# Editing a nanobody against ribosomal protein uS19

The target is small ribosomal subunit protein uS19: MTDDFTYRGKTLEELQDMSHDELAELMDARARRKLERGLRENEEKLLEKLEDKDRVQTHLRGMIVLPEMVGKTIEIYNGQGFEEVDIEEDMIGHYFGEFAKTRKQVSHSAPGLGATRSSKHVPLK

The starting nanobody, numbered sequentially along its chain, is: QLQLVESGGGLVQAGGSMRLSCAASRNIRKDRMGWHRQAPGKQRELVAEIVIHTTTYADSVKGRFTISRDNTKNTVYLQMNSLKVEDTAVYYCAASALFHKKEYWGQGTQVTVSS

Backbone model:
Amino acid sequence: MTDDFTYRGKTLEELQDMSHDELAELMDARARRKLERGLRENEEKLLEKLEDKDRVQTHLRGMIVLPEMVGKTIEIYNGQGFEEVDIEEDMIGHYFGEFAKTRKQVSHSAPGLGATRSSKHVPLK
Amino acid sequence: QLQLVESGGGLVQAGGSMRLSCAASRNIRKDRMGWHRQAPGKQRELVAEIVIHTTTYADSVKGRFTISRDNTKNTVYLQMNSLKVEDTAVYYCAASALFHKKEYWGQGTQVTVSS
């Protein structure tokens, strides 16, 4: 199936030329709120690194994919290592963590995301 | 689209100070913003630039000029101290997205430093 990328009728070049306030108006509610609040300092530093580099590593699973990142390679931490992700147009607005699923030791087939010491037992799913 | 309007230029005596302003038509928080200048008969040169967390200055102005940004006013400033006659030029505000896809330029403001 061909993914005809249209982001509310905007080309990639047009999206890249927008302020993040303007871009937020095109986004789903969660990404919109993040952009309206503004990027945190470590998120801004990541974007600054990507201007100079085609490949970076990051632990920022809560970062959203921005139009400026398309064509870059981002290695996203998944709990055990970094998963290489080539950023494409249809990823814009999604969180980094969606593309680097949390891993536990694969050979164990363990349920869920791994142990947490929260005050409650929470069913997985 | 981004519109840039410079102001604050004029005549100043050597050793004096002047502040240039560049008003932008939209939020410039993520943009690469800069000041360039062009003296008569010379090529346009970068004077100062600010992007996110990084400022850069031409060697000829280090310690005398300061670029700053007020994102609440969508305005970039160039504070110029200890002005010299060789600082005489038309000063231009410039902007681009981080990936340098398009450049936007103001119309320029004249700064004339008299001895």
């Amino acid at each position: 199936m061909t993914d005809d990328f249209t982001y509310r009728g905007k080309t990639l070049e047009e999206l890249q030329d927008m302020s993040h306030d303007e871009l937020a108006e095109l986004m789903d509610a969660r990404a919109r709120r993040k952009l309206e609040r503004g990027l945190r300092e470590n998120e801004e530093k990541l974007l600054e690194k990507l201007e100079d580099k085609d490949r970076v590593q990051t632990h920022l699973r809560g970062m959203i994919v921005l139009p400026e990142m398309v064509g870059k390679t981002i290695e996203i931490y998944n709990g055990q290592g970094f998963e290489e992700v080539d950023i494409e147009e249809d990823m814009i607005g999604h969180y980094f963590g969606e593309f680097a699923k949390t891993r536990k030791q694969v050979s164990h087939s363990a349920p869920g995301l791994g142990a947490t010491r929260s005050s409650k037992h929470v069913p997985l799913k | 689209q981004l519109q840039l309007v410079e102001s604050g230029g004029g005549l100043v005596q050597a050793g004096g100070s002047m502040r240039l302003s560049c008003a932008a038509s939209r939020n410039i928080r993520k943009d690469r913003m800069g000041w360039h200048r062009q003296a008569p008969g010379k090529q346009r040169e970068l004077v100062a630039e600010i992007v996110i967390h990084t400022t850069t200055y031409a060697d000829s102005v280090k310690g005398r000029f300061t670029i700053s940004r007020d994102n609440t006013k969508n305005t970039v400033y160039l504070q110029m101290n200890s002005l010299k006659v060789e600082d005489t030029a038309v000063y231009y505000c410039a902007a681009s997205a981080l990936f340098h896809k398009k450049e936007y330029w103001g119309q320029g403001t004249q700064v004339t430093v008299s001895s």

Every structure and outcome here is a computed prediction, with nothing measured in a lab.

## 1. Positions 26 and 51

Once the binder takes the edits arginine 26 to aspartate and valine 51 to tyrosine, it is predicted to bind more loosely. These positions lie in CDR1 and CDR2, the first two of its three binding loops. Neither this variant nor the starting design is placed reliably on the target, so contacts cannot explain the drop. The start remains the reference, the best design so far and the base for the next variant.

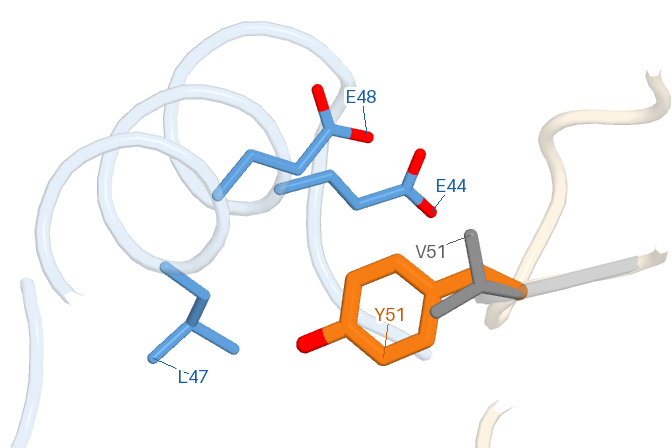
Valine 51 to tyrosine near target Glu44, Leu47 and Glu48, with the old binder laid onto the new pose, the old side chain gray, the new one orange and target residues blue. Each close-up shows one of several predicted models, with close polar atoms joined by dashes; some don't hold up in repeat predictions, and the text doesn't count them.

## 2. Positions 27 and 30

For the variant with asparagine 27 to aspartate and lysine 30 to phenylalanine, predicted binding deteriorates. Both edits make CDR1 more negative, one by adding an acid and the other by removing a base. The binder's placement is still uncertain, so it is unclear whether charge is the cause. Neither edit is kept.

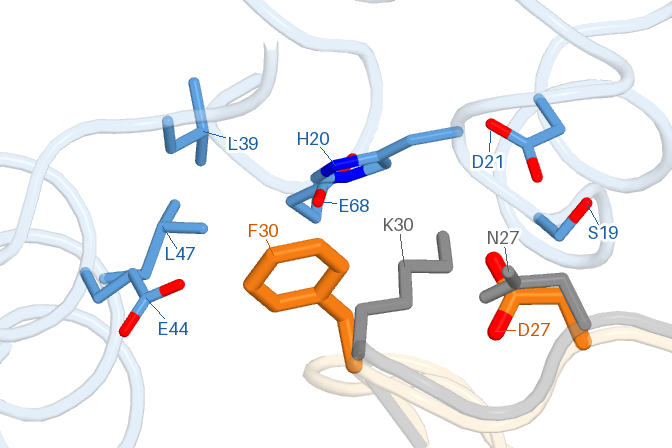
Asparagine 27 to aspartate and lysine 30 to phenylalanine, with target residues including His20, Asp21, Leu39 and Glu44.

## 3. Position 100

Changing histidine 100 to glycine in the binder's CDR3 weakens modelled binding. Glycine removes the side chain and frees the backbone, but there is no dependable structure to show what that does at the interface. The start stays as the reference.

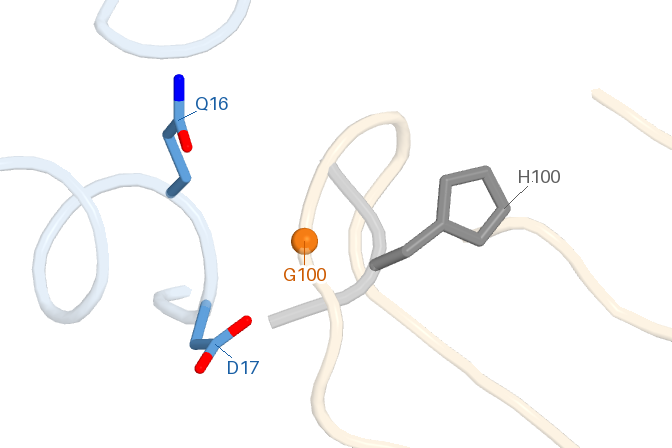
Histidine 100 to glycine near target Gln16 and Asp17, with the old binder laid onto the new pose.

## 4. Positions 30 and 51

With lysine 30 to tyrosine and valine 51 to lysine in place, the binder is expected to hold the target more tightly. It now settles into a defined position. In CDR1, Tyr30 rests against target His20, Leu39 and Glu44, and hydrogen bonds to Glu44 and the Leu39 backbone. In CDR2, Lys51 lies along target Glu48 and forms salt bridges with target Glu51 and Asp52.

Both fit their surroundings: tyrosine offers a flat ring with a polar tip, and lysine brings a positive charge to an acidic helix. This variant alone cannot divide the credit between them. It becomes the reference.

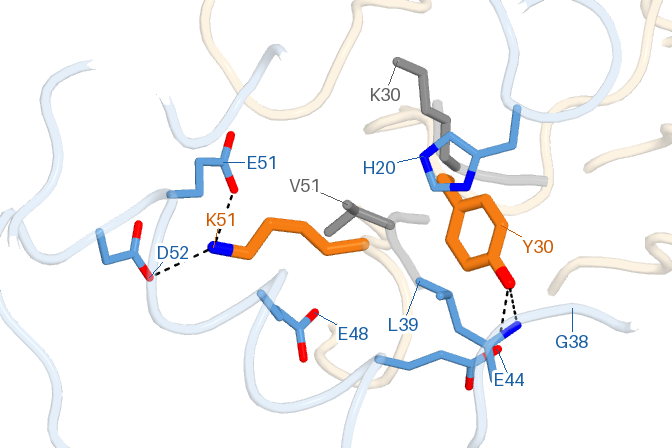
Lysine 30 to tyrosine and valine 51 to lysine, with target His20, Leu39, Glu44, Glu48, Glu51 and Asp52.

## 5. Position 51

For the lysine 51 to threonine variant, computed binding declines. Threonine is short and neutral, so it cannot replace the salt bridges to target Glu51 and Asp52, and the binder's placement becomes uncertain. Since Tyr30 is still present, this shows that Lys51 contributes in its own right. The lysine stays.

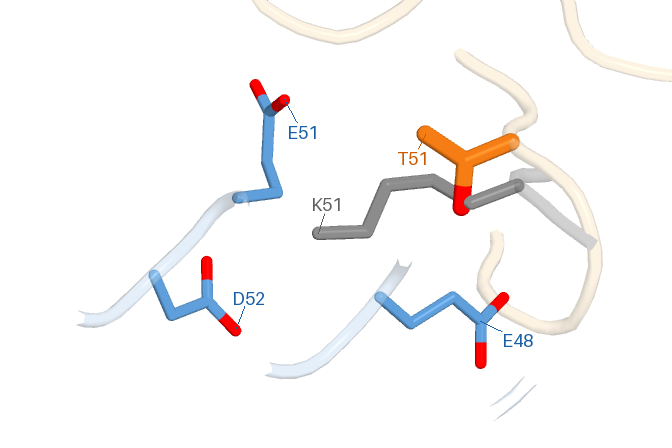
Lysine 51 to threonine beside target Glu48, Glu51 and Asp52.

## 6. Position 26

Changing arginine 26 to threonine in CDR1 greatly weakens predicted binding. In the reference, Arg26 only grazes target Ser19, yet the variant has no reliable binding position. So small a contact does not explain the loss, though the positive charge may help near an acidic surface. Arg26 is retained.

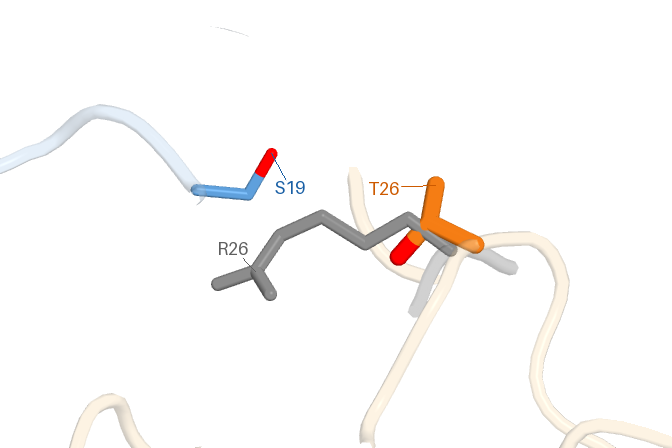
Arginine 26 to threonine beside target Ser19.

## 7. Positions 32 and 51

Once arginine 32 to aspartate and lysine 51 to histidine are introduced, the binder is predicted to bind far more loosely. In the reference, Arg32 of CDR1 and Lys51 both pair with target Glu51, and Lys51 also reaches target Asp52. Aspartate would be expected to repel these acids, while histidine is mostly uncharged at neutral pH. That may be why the variant no longer docks convincingly, and it is dropped.

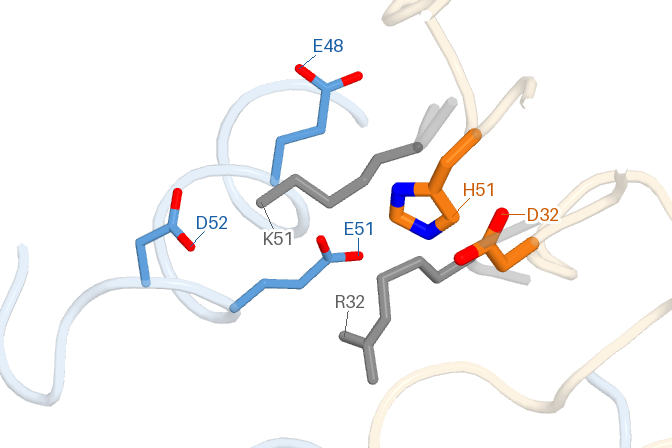
Arginine 32 to aspartate and lysine 51 to histidine near target Glu48, Glu51 and Asp52.

## 8. Positions 26 and 52

For the variant with arginine 26 to lysine and isoleucine 52 to tyrosine, modelled binding deteriorates sharply. In the reference's CDR2, Ile52 nestles against target Glu44, Leu47 and Glu48, and its backbone hydrogen bonds to Glu48. Tyrosine may be too bulky there, or lysine may be a poor substitute for Arg26 despite keeping the charge. With two edits and no trustworthy placement, the cause stays open. The reference is unchanged.

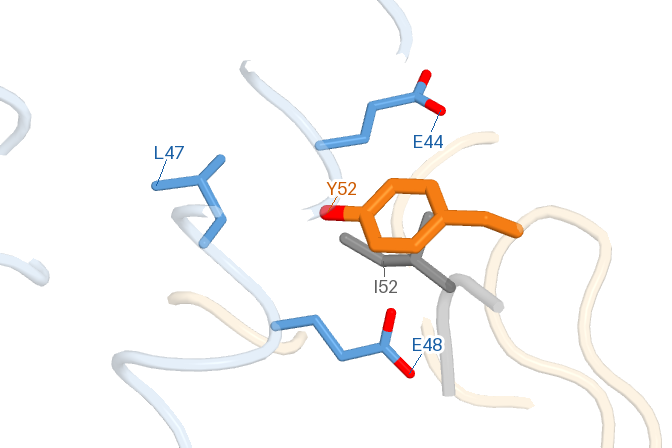
Isoleucine 52 to tyrosine beside target Glu44, Leu47 and Glu48.

## 9. Positions 53 and 54

Changing histidine 53 to arginine and threonine 54 to isoleucine in CDR2 leaves predicted binding about as it is. His53 hydrogen bonds to target Glu44 and leans on Glu44, Lys45 and Glu48. Arg53 instead forms salt bridges with target Glu41 and Glu44, keeping a backbone hydrogen bond to Glu48.

Ile54 rests against target Glu48, but the backbone bonds to that residue from binder positions 52 and 54 disappear. Gains and losses appear to cancel, and the edits are not carried forward.

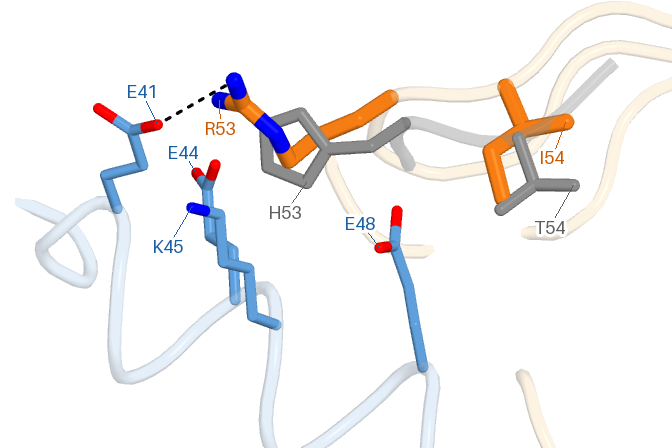
Histidine 53 to arginine and threonine 54 to isoleucine near target Glu41, Glu44, Lys45 and Glu48.

## 10. Positions 52 and 53

With isoleucine 52 to lysine and histidine 53 to tyrosine, the binder is expected to hold the target much more loosely. Both original residues sit against the target helix and bond to Glu48 through their backbones, whereas the variant cannot be placed with confidence. Lysine may be unwelcome beside hydrophobic target Leu47, even among so many acids, although the tyrosine could also be responsible. Both edits are discarded.

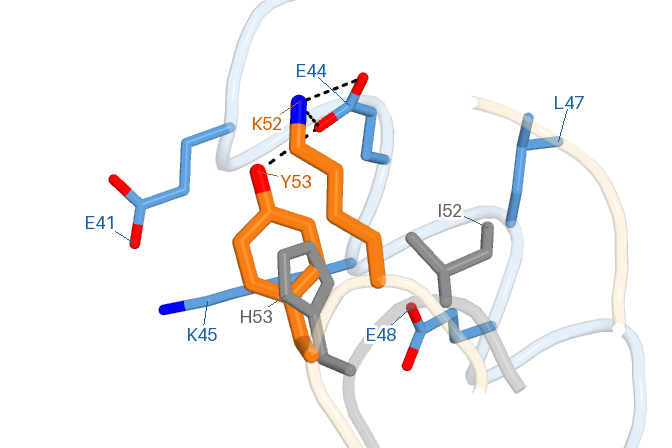
Isoleucine 52 to lysine and histidine 53 to tyrosine near target Glu41, Glu44, Lys45, Leu47 and Glu48.

## 11. Positions 29 and 54

For the variant with arginine 29 to lysine and threonine 54 to arginine, computed binding is essentially unchanged. In CDR1, Lys29 makes a salt bridge with target Glu44, which Arg29 only brushes. Arg54 trades the threonine's backbone bond to target Glu48 for a salt bridge with target Asp52. The extra charge pairs bring no clear benefit, perhaps because they must compete with water. The reference stands.

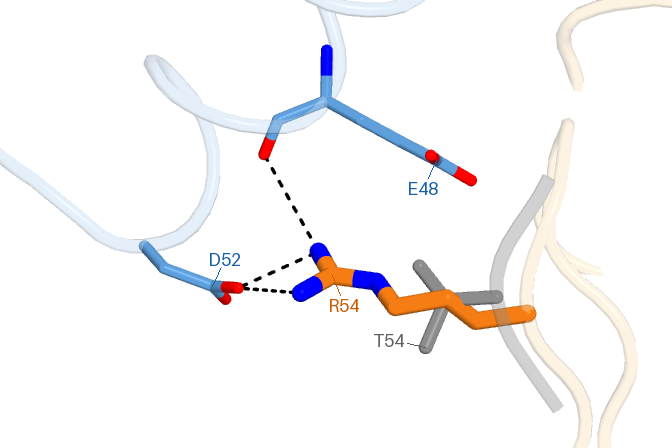
Threonine 54 to arginine beside target Glu48 and Asp52.

## 12. Position 30

Changing tyrosine 30 to tryptophan in the binder severely weakens modelled binding. No well-defined complex remains. Tryptophan is aromatic too, but it is larger and lacks the hydroxyl, so it probably cannot reproduce tyrosine's fit and hydrogen bonds at target Leu39 and Glu44. Tyr30 stays.

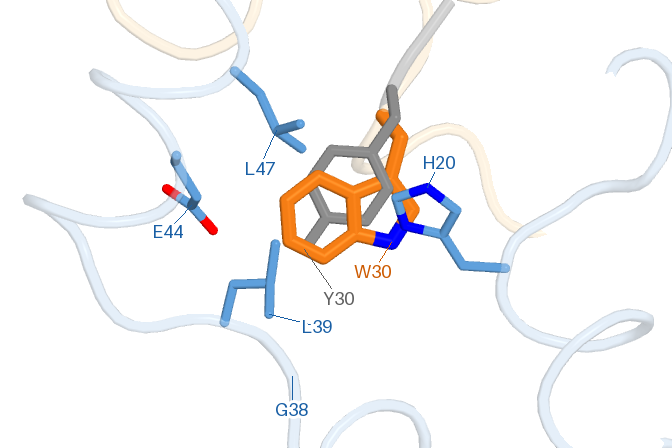
Tyrosine 30 to tryptophan among target His20, Gly38, Leu39, Glu44 and Leu47.

## 13. Position 99

Once phenylalanine 99 to valine is introduced in CDR3, the binder is predicted to bind more tightly. Phe99 touches target Leu47, Leu50, Glu51, Glu68 and Lys72, while Val99 keeps only Leu50 and Glu68. The lost contacts do not explain a gain, though a compact side chain might sit more easily on this partly charged patch. Val99 joins Tyr30 and Lys51 in the reference.

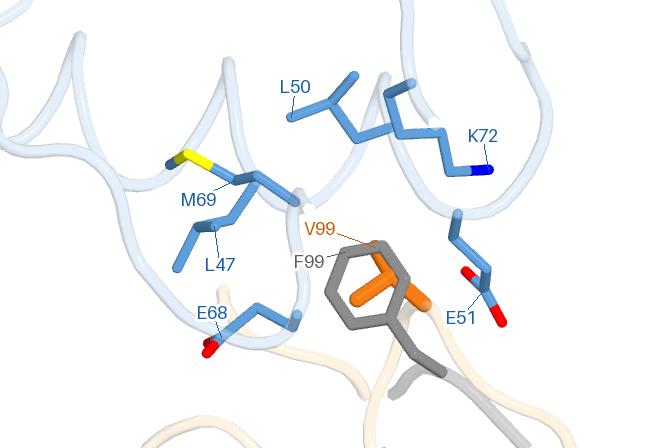
Phenylalanine 99 to valine among target Leu47, Leu50, Glu51, Glu68, Met69 and Lys72.

## 14. Positions 32 and 51

For the variant with arginine 32 to glutamate and lysine 51 to glutamate, predicted binding falls steeply. Both salt-bridge partners of target Glu51 now share its negative charge, and the binder loses its defined position. Repulsion is the likely reason, in line with variant 7. The reference keeps both basic residues.

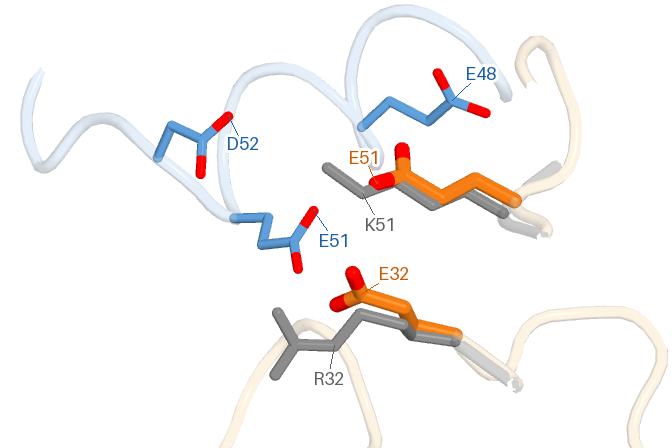
Arginine 32 to glutamate and lysine 51 to glutamate near target Glu48, Glu51 and Asp52, with the variant laid onto the earlier design's pose.

## 15. Position 30

Changing tyrosine 30 to proline in CDR1 greatly weakens expected binding. The binder adopts a different pose, in which Pro30 makes no consistent contact with the target. Proline has neither an aromatic ring nor a hydroxyl, and it constrains the backbone, so it plausibly removes the anchor at target His20, Leu39 and Glu44. The edit is dropped.

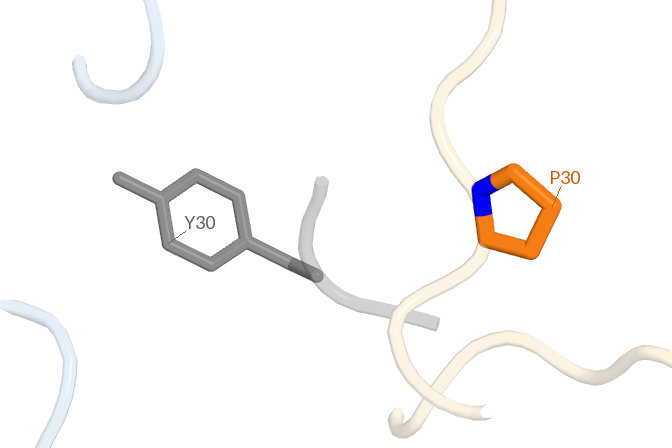
Tyrosine 30 to proline, with the old binder laid onto the new pose and no target residue close enough to draw.

## 16. Positions 30 and 52

With tyrosine 30 to phenylalanine and isoleucine 52 to leucine, the binder is modelled as binding far more loosely. Its placement becomes unreliable even though both edits are conservative. Phenylalanine lacks the hydroxyl for bonding to target Leu39 and Glu44, and leucine presents a different shape to target Leu47. A need for that hydroxyl would fit the other edits at position 30, but this pair does not isolate it. Neither edit is kept.

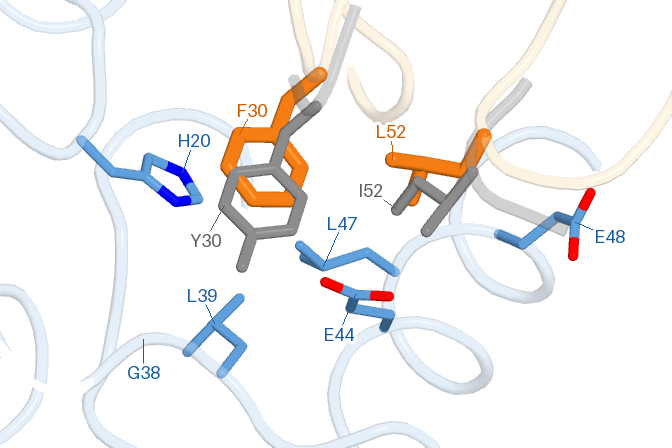
Tyrosine 30 to phenylalanine and isoleucine 52 to leucine near target His20, Leu39, Glu44, Leu47 and Glu48.

## 17. Positions 97 and 100

For the variant with alanine 97 to threonine and histidine 100 to glycine, predicted binding improves. Ala97 in CDR3 hardly reaches target Gln16, whereas Thr97 hydrogen bonds to its backbone and lies against target Asp17 and Met18. Gly100 gives up the histidine's packing against Gln16, but binder Val99 now meets that residue, and the backbones of binder Lys101 and Lys102 bond to Asp17. A few CDR1 and CDR2 contacts are lost.

The same glycine edit lowers predicted binding in variant 3, so its effect may depend on context, or Thr97 may outweigh its cost. Both edits enter the reference.

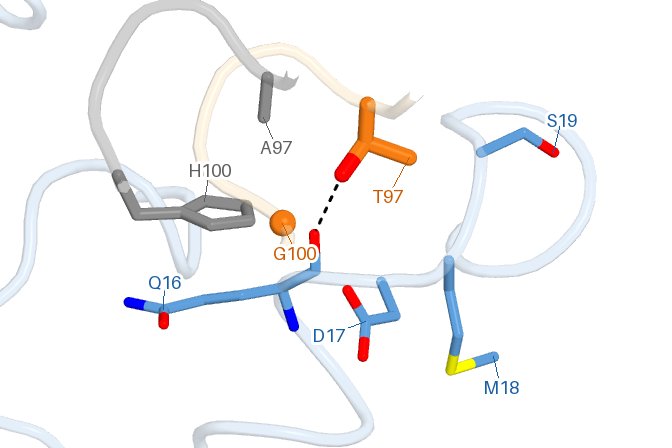
Alanine 97 to threonine and histidine 100 to glycine near target Gln16, Asp17, Met18 and Ser19.

## 18. Position 100

Changing glycine 100 to serine in the binder weakens computed binding. Either residue only skims target Gln16 and Asp17, and the differences lie elsewhere. Binder Thr97 loses touch with target Met18, and the backbone bonds from binder Lys101 to target Asp17 and binder Ile52 to target Glu48 vanish. New contacts from binder Asn27 and Tyr104 apparently do not compensate. In this setting, glycine may permit a loop shape that serine disfavors, and Gly100 stays.

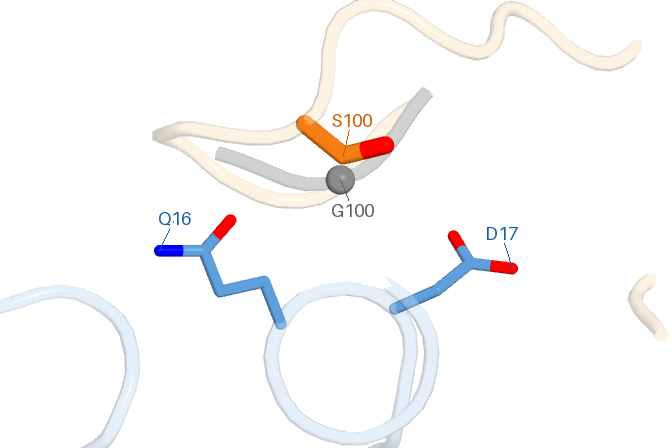
Glycine 100 to serine beside target Gln16 and Asp17.

## The best design

Variant 17 ranks highest, differing from the start by Tyr30, Lys51, Thr97, Val99 and Gly100. Its predicted binding is far better than the start's, although confidence in the modelled interface is only moderate.

Its sequence is: QLQLVESGGGLVQAGGSMRLSCAASRNIRYDRMGWHRQAPGKQRELVAEIKIHTTTYADSVKGRFTISRDNTKNTVYLQMNSLKVEDTAVYYCAASTLVGKKEYWGQGTQVTVSS

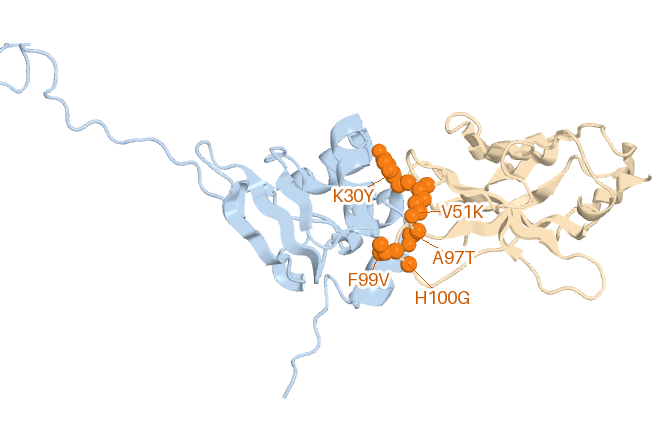
The whole final complex, with the target pale blue, the binder pale orange and the side chains that differ from the start as orange spheres.

## What uS19 wants from a binder

The predictions favor positive charge facing the target's acidic helix, with binder Arg32 and Lys51 pairing with target Glu51, and Lys51 also with target Asp52. They favor tyrosine at binder position 30, where it combines packing with hydrogen bonds to target Leu39 and Glu44. Arg26 is also worth keeping, despite its modest contact.

In CDR2, the preferred arrangement sets hydrophobic Ile52 against target Leu47, while the backbone of positions 52 to 54 bonds to target Glu48. In CDR3, it combines a small polar Thr97, a compact hydrophobic Val99 and a flexible Gly100, with the loop hydrogen bonding to target Gln16 and Asp17.

The predictions argue against making binder positions 32 and 51 acidic or neutral, replacing Tyr30, or putting serine at 100. Every variant that alters Ile52 also fares much worse, though always alongside a second edit. Extra positive charge at 53 or 54 is tolerated in the pairs tried but brings no predicted gain, which suggests that where a charge sits matters more than how many there are.